# Substitutions in a minibinder against a bacterial avidin family protein

The target is a bacterial avidin family protein.

Target sequence: MTTDLSGTWLGTYWHNGEPTRFEATLVQGGNGLSGRMQDDGPLGEAQVVGDIVGRKVSFSKTYIGAQSHSIDYAGTISEEGDSISGSWIIRGTRHSGNWEAKRGGDDLMQQLRRRMEQQTPVGAK

Starting binder sequence: GFRALLPRFADTLIEANATIERGNPLSEPDRREAIGLMRRARRYYDETRARIAGADPADAEDAELLLWYFSFVRIRLRRALRARR

Modelled complex:
């Protein structure tokens, strides 16, 4: 069974305990994976190239610019195919951390509006 | 408390999305607005993180969702600002 990662993903990576959110647009063909990631951090936009085998995904994230560098991401896709979690590393450095992502899309503001209109009582669990 | 801030937080997110949708590339007035909104979203992000400390689990979950939305909006604002005439 082939897991298809094509689409928009919203995620977080952690570096030294600090989260950075990102939006990724991925395209999968066969076992091949490509796309773009846009960070909420100072490094900005990056290209994604990698592959998926079963529920294991790995890709190289390369920031676009004059001083580009690459980060290796590895993760496991949930059984339902709607989330990924794993780790990242910059080869040749001590920098590494965790990351996670879930499917998301253009309805983000509608989801927020819906939550606001359905108010959760103070202290509700 | 944290809940009292939700309408202000939501207003910022709605304003940002509306500004982004008005054009590509942004007009000069919309560009100025987007810069201000990005700075405001950063301040609210930081404020939300600070309020999460000591919060009970339900408030922490809602705060994390707001952090998610603020980050996503800033990503889109930054993308819109990079598009130039």
């Amino acid at each position: 069974m082939t897991t298809d990662l094509s689409g928009t993903w919203l995620g977080t990576y952690w570096h030294n305990g600090e989260p950075t959110r990102f939006e990724a647009t991925l395209v999968q063909g066969g076992n091949g994976l490509s796309g773009r990631m846009q960070d909420d951090g100072p490094l900005g936009e990056a290209q994604v190239v990698g592959d998926i085998v079963g529920r294991k995904v790995s890709f190289s994230k390369t920031y676009i610019g004059a001083q580009s560098h690459s980060i290796d991401y590895a993760g496991t896709i949930s059984e339902e195919g709607d989330s990924i979690s794993g780790s990242w590393i910059i080869r040749g450095t001590r920098h590494s951390g965790n990351w996670e992502a879930k499917r998301g899309g253009d309805d983000l503001m509608q989801q927020l509006r819906r939550r606001m209109e359905q108010q959760t009582p103070v202290g509700a669990k | 408390g944290f809940r009292a801030l939700l309408p202000r937080f939501a207003d910022t997110l709605i304003e940002a999305n509306a500004t982004i949708e008005r054009g590509n590339p942004l007009s000069e007035p919309d560009r100025r607005e987007a810069i201000g909104l990005m700075r405001r979203a950063r301040r609210y992000y930081d404020e939300t993180r600070a309020r999460i400390a000591g919060a009970d689990p339900a408030d922490a979950e809602d705060a994390e969702l707001l952090l998610w939305y603020f980050s996503f909006v800033r990503i889109r604002l930054r993308r819109a600002l990079r598009a130039r005439r």

All structures and binding effects described here are predicted by computation; none has been measured.

## 1. R82E

Binder R82, on helix 3, hydrogen-bonds to target Q38 and forms a salt bridge with target E45. If R82E is introduced, predicted binding is essentially unchanged, and the starting design remains the incumbent. The glutamate only grazes Q38, suggesting that the arginine's polar contacts contribute little.

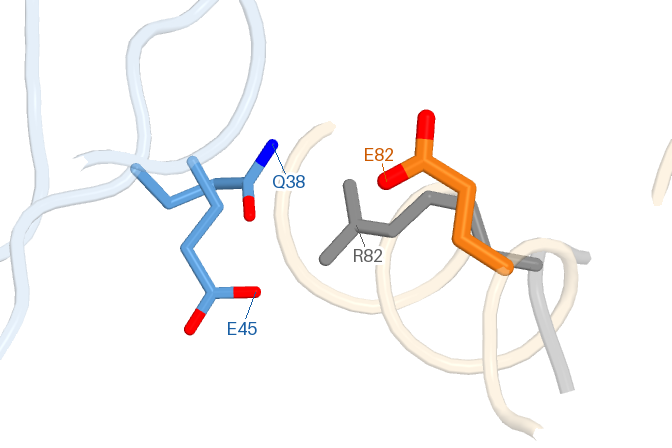
R82E beside target Q38 and E45, with the old side chain in gray, the new one in orange and target residues in blue. Here and below, any dashes link polar atoms that lie close in one sampled model; only those that persist from model to model count as bonds in the text.

## 2. Y69V/F72I

On helix 3, binder Y69 rests against target L108 and L112, and binder F72 against target L10, E23 and L108. The candidate is predicted to be a better binder and becomes the incumbent. V69 and I72 keep those same partners. Compact branched side chains may fit this leucine-rich surface better than aromatic rings, although neither substitution is tested alone.

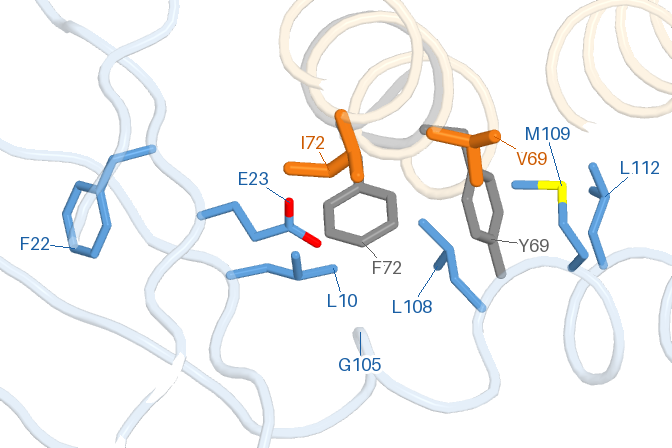
Y69V/F72I with target L10, E23, L108 and L112.

## 3. R3G/L13V

On helix 1, binder R3 and L13 make marginal contact with target V122 and M109, respectively. In silico, the variant's affinity is on par with that of the incumbent, which is retained. G3 skims target Q119 and V13 settles against M109, while binder D62 and L65 lose some packing. These small changes may offset one another.

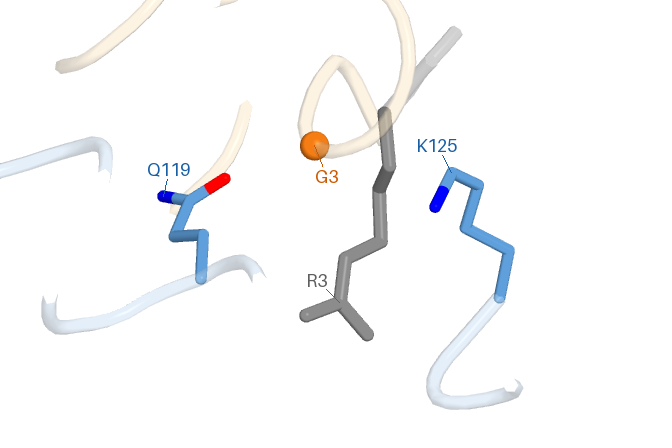
R3G near target Q119 and K125, with the old binder superposed on the new pose.

## 4. I75Y

Binder I75, on helix 3, nestles among target F22, E23, Q38, D39 and D40. With I75Y, the prediction is severely impaired binding, and the substitution is discarded. No reliable pose emerges, so new contacts cannot be assigned. Tyrosine may be too large for this site.

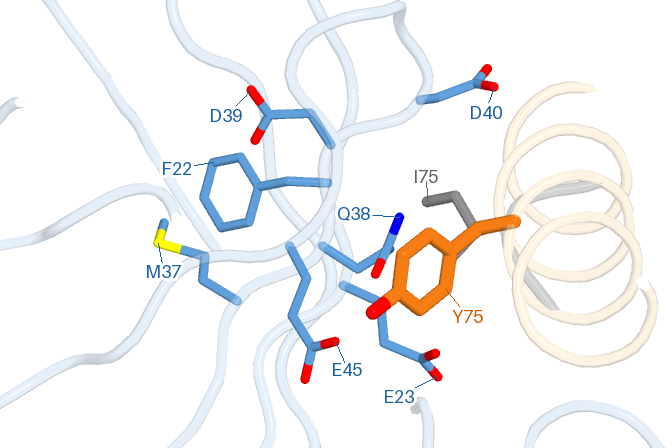
I75Y superposed on the earlier design's pose, among target F22, E23, Q38, D39 and D40.

## 5. I75Q

Glutamine replaces the same isoleucine, which contacts target F22, E23 and Q38 through D40. This candidate is expected to be a far worse binder and is set aside. Its placement is again uncertain. Because glutamine is much smaller than tyrosine, bulk alone seems insufficient to explain both results; the site probably favors a compact, nonpolar side chain.

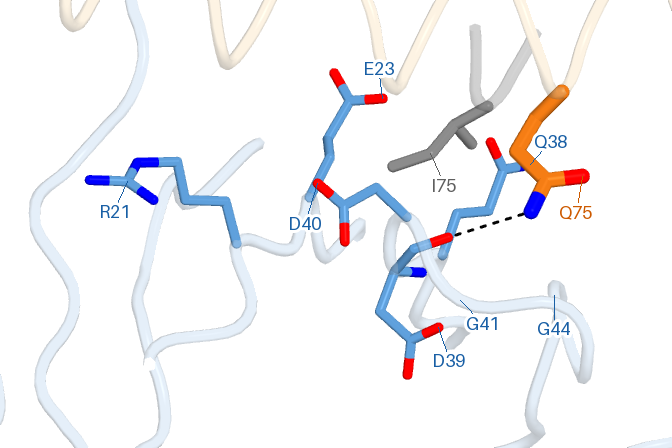
I75Q with target R21, E23, Q38, D39 and D40.

## 6. N17Q

Binder N17, on helix 1, has no persistent target contact in the incumbent. The computed affinity of N17Q is about the same, so asparagine stays. The longer glutamine reaches target M109, and binder I14 and V69 gain contacts with target R113 and M109, respectively. The added packing brings no evident benefit.

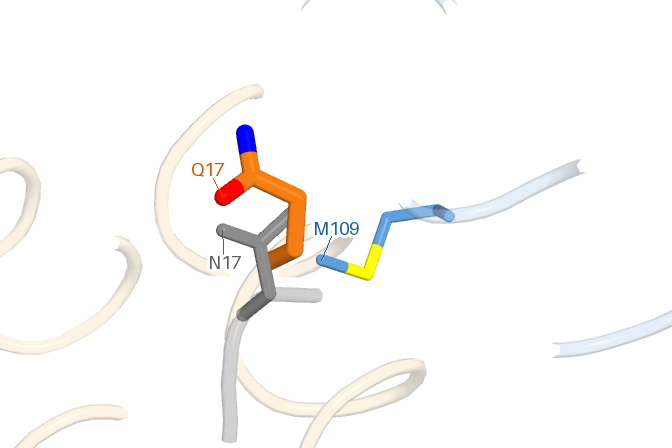
N17Q beside target M109.

## 7. E61Q/R82Y

On helix 3, binder E61 lies against target R115 and forms a salt bridge with it, while binder R82 hydrogen-bonds to target Q38. If both are replaced, predicted binding weakens, and the incumbent stands. Q61 makes a hydrogen bond to R115, and Y82 finds no stable partner. Losing the charge pair is a plausible cause, given the earlier tolerance of R82E, but the two effects are not separated.

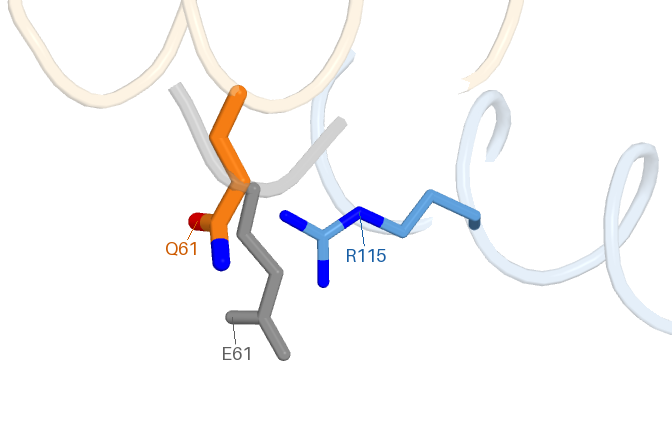
E61Q beside target R115.

## 8. R3Q

Binder R3, near the start of helix 1, only brushes target V122. The prediction marks R3Q as a better binder, and it becomes the incumbent. Q3 lies against target Q119. A shorter, neutral side chain may settle more readily against this part of the target's helix, making a contact that glycine scarcely offers.

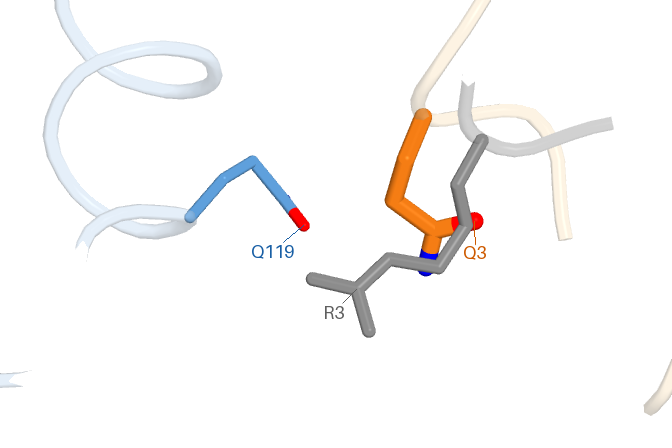
R3Q beside target Q119, with the old binder superposed on the new pose.

## 9. W68F

Binder W68, on helix 3, covers target strand residues L10, G11 and R21. In silico, the affinity of W68F improves over the incumbent's, and the substitution is carried forward. F68 keeps the same partners, suggesting that the smaller ring fits this surface better. Helix 1 contacts also shift: binder I14 gains target L112 and R113, and binder N17 gains target M109. Meanwhile, binder Q3 loses target Q119, and binder L6 loses target R115 and M116.

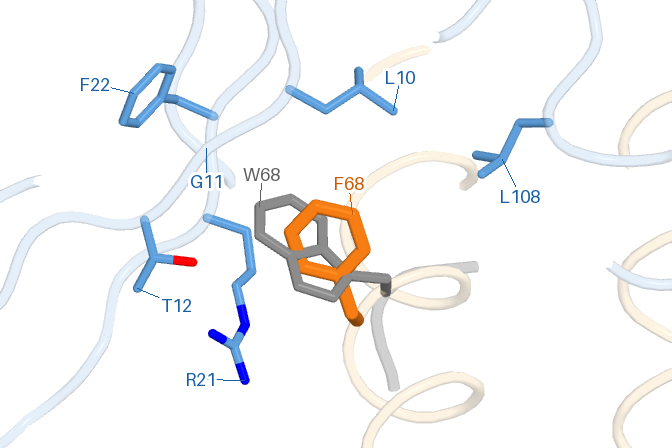
W68F with target L10, G11 and R21.

## 10. R76Y

Binder R76, on helix 3, forms a salt bridge with target E23 and hydrogen-bonds to the backbone of target G105. If R76Y is introduced, modelled binding deteriorates sharply, so arginine is kept. Y76 scarcely reaches either partner, and binder I14 and N17 lose packing. The likely reason is that a neutral ring cannot reproduce arginine's charge pairing and backbone hydrogen bond.

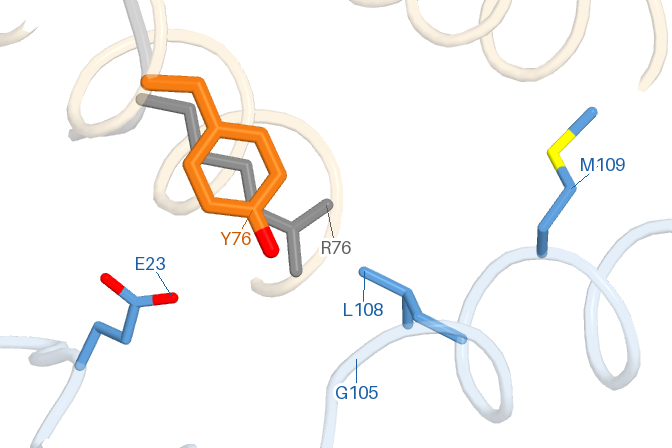
R76Y with target E23, G105, L108 and M109.

## 11. A10T

Binder A10, on helix 1, sits against target L112 and M116. A10T is predicted to be a neutral change and is not adopted. Threonine retains both partners, although binder I14 loses contact with target L112. The position appears to tolerate a slightly larger side chain without profiting from it.

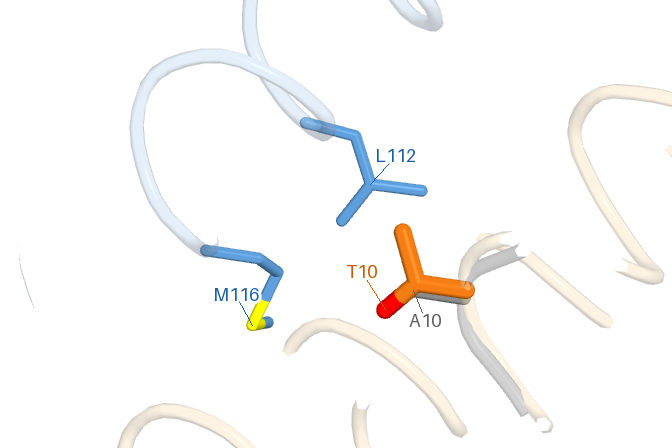
A10T with target L112 and M116.

## 12. R78H

Binder R78, on helix 3, forms a salt bridge with target D40. The variant's computed affinity roughly matches that of the incumbent, which is retained. H78 has no consistent target contact, and binder F68 loses touch with target G11. The salt bridge seems dispensable, perhaps because binder R74 also pairs with D40.

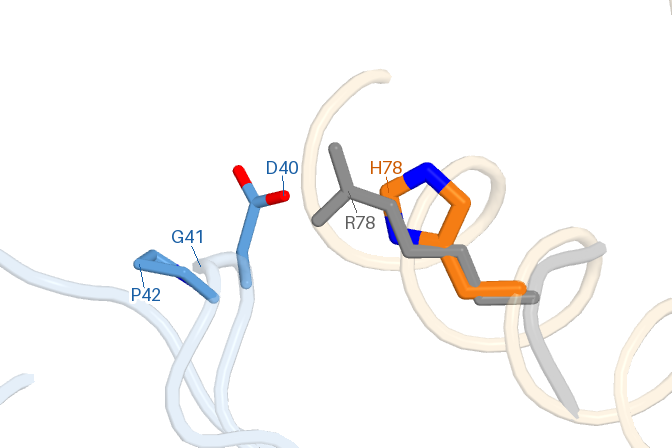
R78H near target D40, G41 and P42.

## 13. L13R/E61M

Binder L13, on helix 1, and E61, on helix 3, now make only glancing contact with target M109 and R115, respectively. With both replaced, the forecast is much weaker binding, and the candidate is dropped. R13 forms a salt bridge with target D106, M61 remains marginal, and binder E64 pairs with target R21. However, binder I14 loses target L112 and R113, and binder N17 loses target M109. Disturbed helix 1 packing may outweigh the new charge pairs, though neither substitution can be singled out.

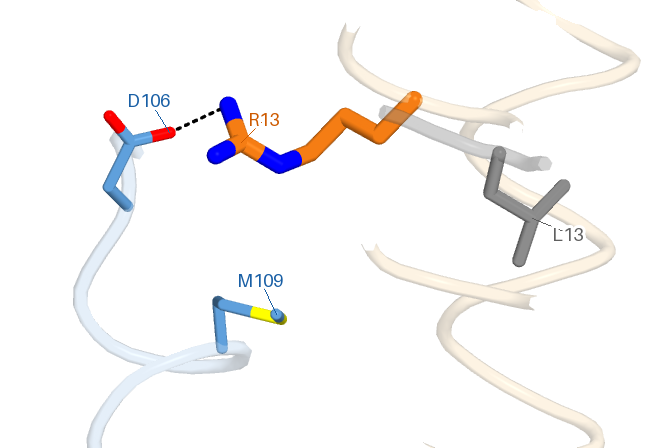
L13R near target D106 and M109, with the old binder superposed on the new pose.

## 14. L65R/R79Y

On helix 3, binder L65 contacts target L112 and R115, while binder R79 forms a salt bridge with target E23 and a hydrogen bond with target Q38. The candidate is expected to be a worse binder and is not kept. R65 places a positive charge near R115 and loses L112; Y79 lies against target Q38 and E45 without the former polar bonds. Charge repulsion, the lost interactions or both could be responsible.

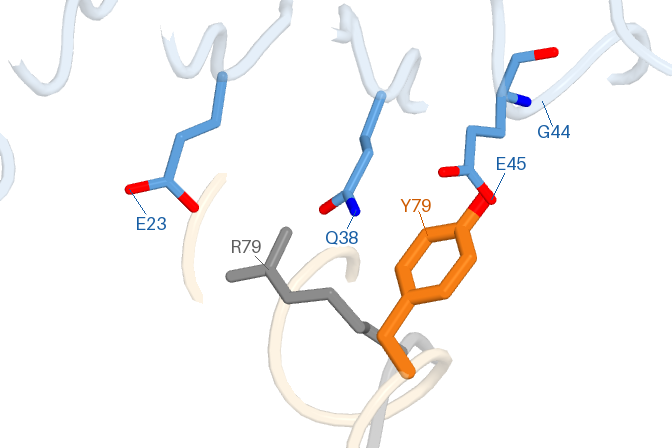
R79Y with target E23, Q38, G44 and E45.

## 15. L65W/R82N

Binder L65 rests on target L112 and R115, whereas binder R82 now hardly reaches target Q38. In silico, the variant's affinity is level with the incumbent's, and neither substitution is adopted. W65 keeps both partners and adds target Q111, while N82 makes no lasting contact. Position 65 apparently has room for a larger hydrophobic side chain.

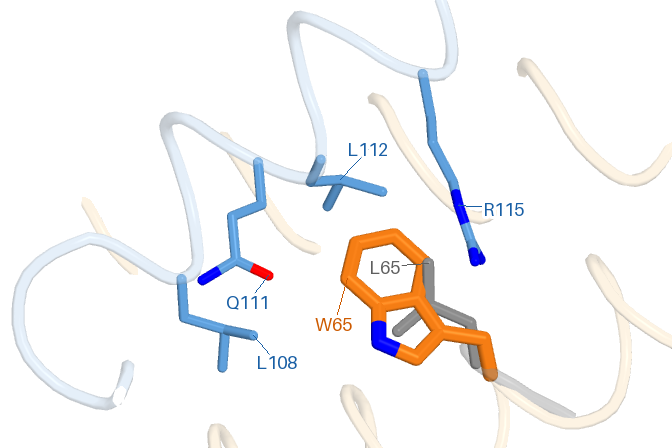
L65W with target L108, Q111, L112 and R115.

## 16. R74P

Binder R74, within helix 3, forms a salt bridge with target D40. If R74P is introduced, predicted binding falls steeply, and the incumbent is unchanged. P74 has no stable target contact, and helix 1 packing shifts from binder I14 and N17 toward Q3, L6 and L13. Proline both removes the charge and probably distorts the helix, so the value of the salt bridge alone remains unclear.

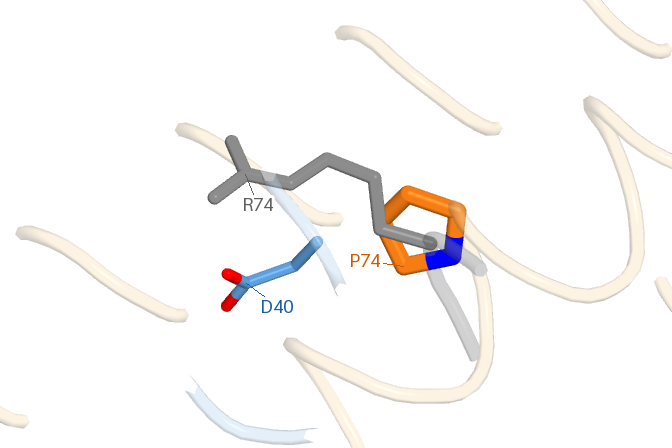
R74P beside target D40.

## Final design and target preferences

The best design carries R3Q/W68F/Y69V/F72I. It is predicted to bind far better than the starting design, and its interface is modelled with confidence.

Final binder sequence: GFQALLPRFADTLIEANATIERGNPLSEPDRREAIGLMRRARRYYDETRARIAGADPADAEDAELLLFVFSIVRIRLRRALRARR

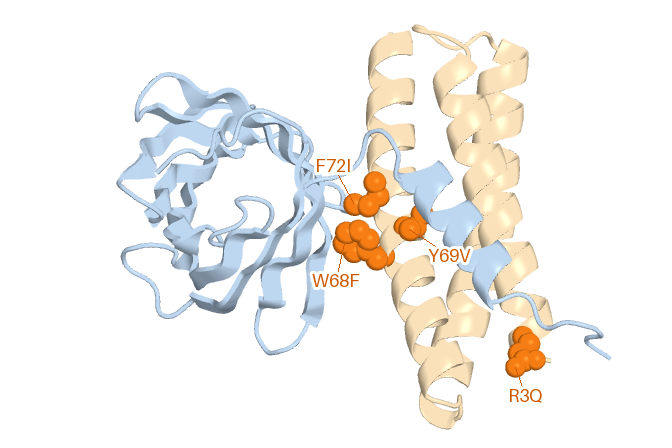
The final complex, with the target in pale blue, the binder in pale orange and side chains that differ from the start as orange spheres.

Binder helix 3 carries most of the interface, and the predictions favor moderately sized nonpolar side chains at its center. These are phenylalanine at 68 over target L10, G11 and R21; valine at 69 together with isoleucine at 72 near target L108; and isoleucine at 75, where both tyrosine and glutamine are very costly. Position 65 appears to suit a hydrophobic residue, either leucine or tryptophan.

Around this center, binder arginines meet acidic target residues. The evidence is clearest for R76, which pairs with target E23. Binder R74 and R79 are prudent to keep, whereas R78 and R82 appear replaceable. On helix 1, binder A10, I14 and N17 lie against the target helix spanning M109 to M116. Glutamine is favored over arginine at binder position 3, although its packing does not persist in the final model.

The predictions argue against proline within helix 3 and against a bulky or polar residue at binder position 75. Less certainly, because the evidence comes from paired substitutions, they also disfavor arginine at binder positions 13 and 65 and removal of the negative charge at position 61.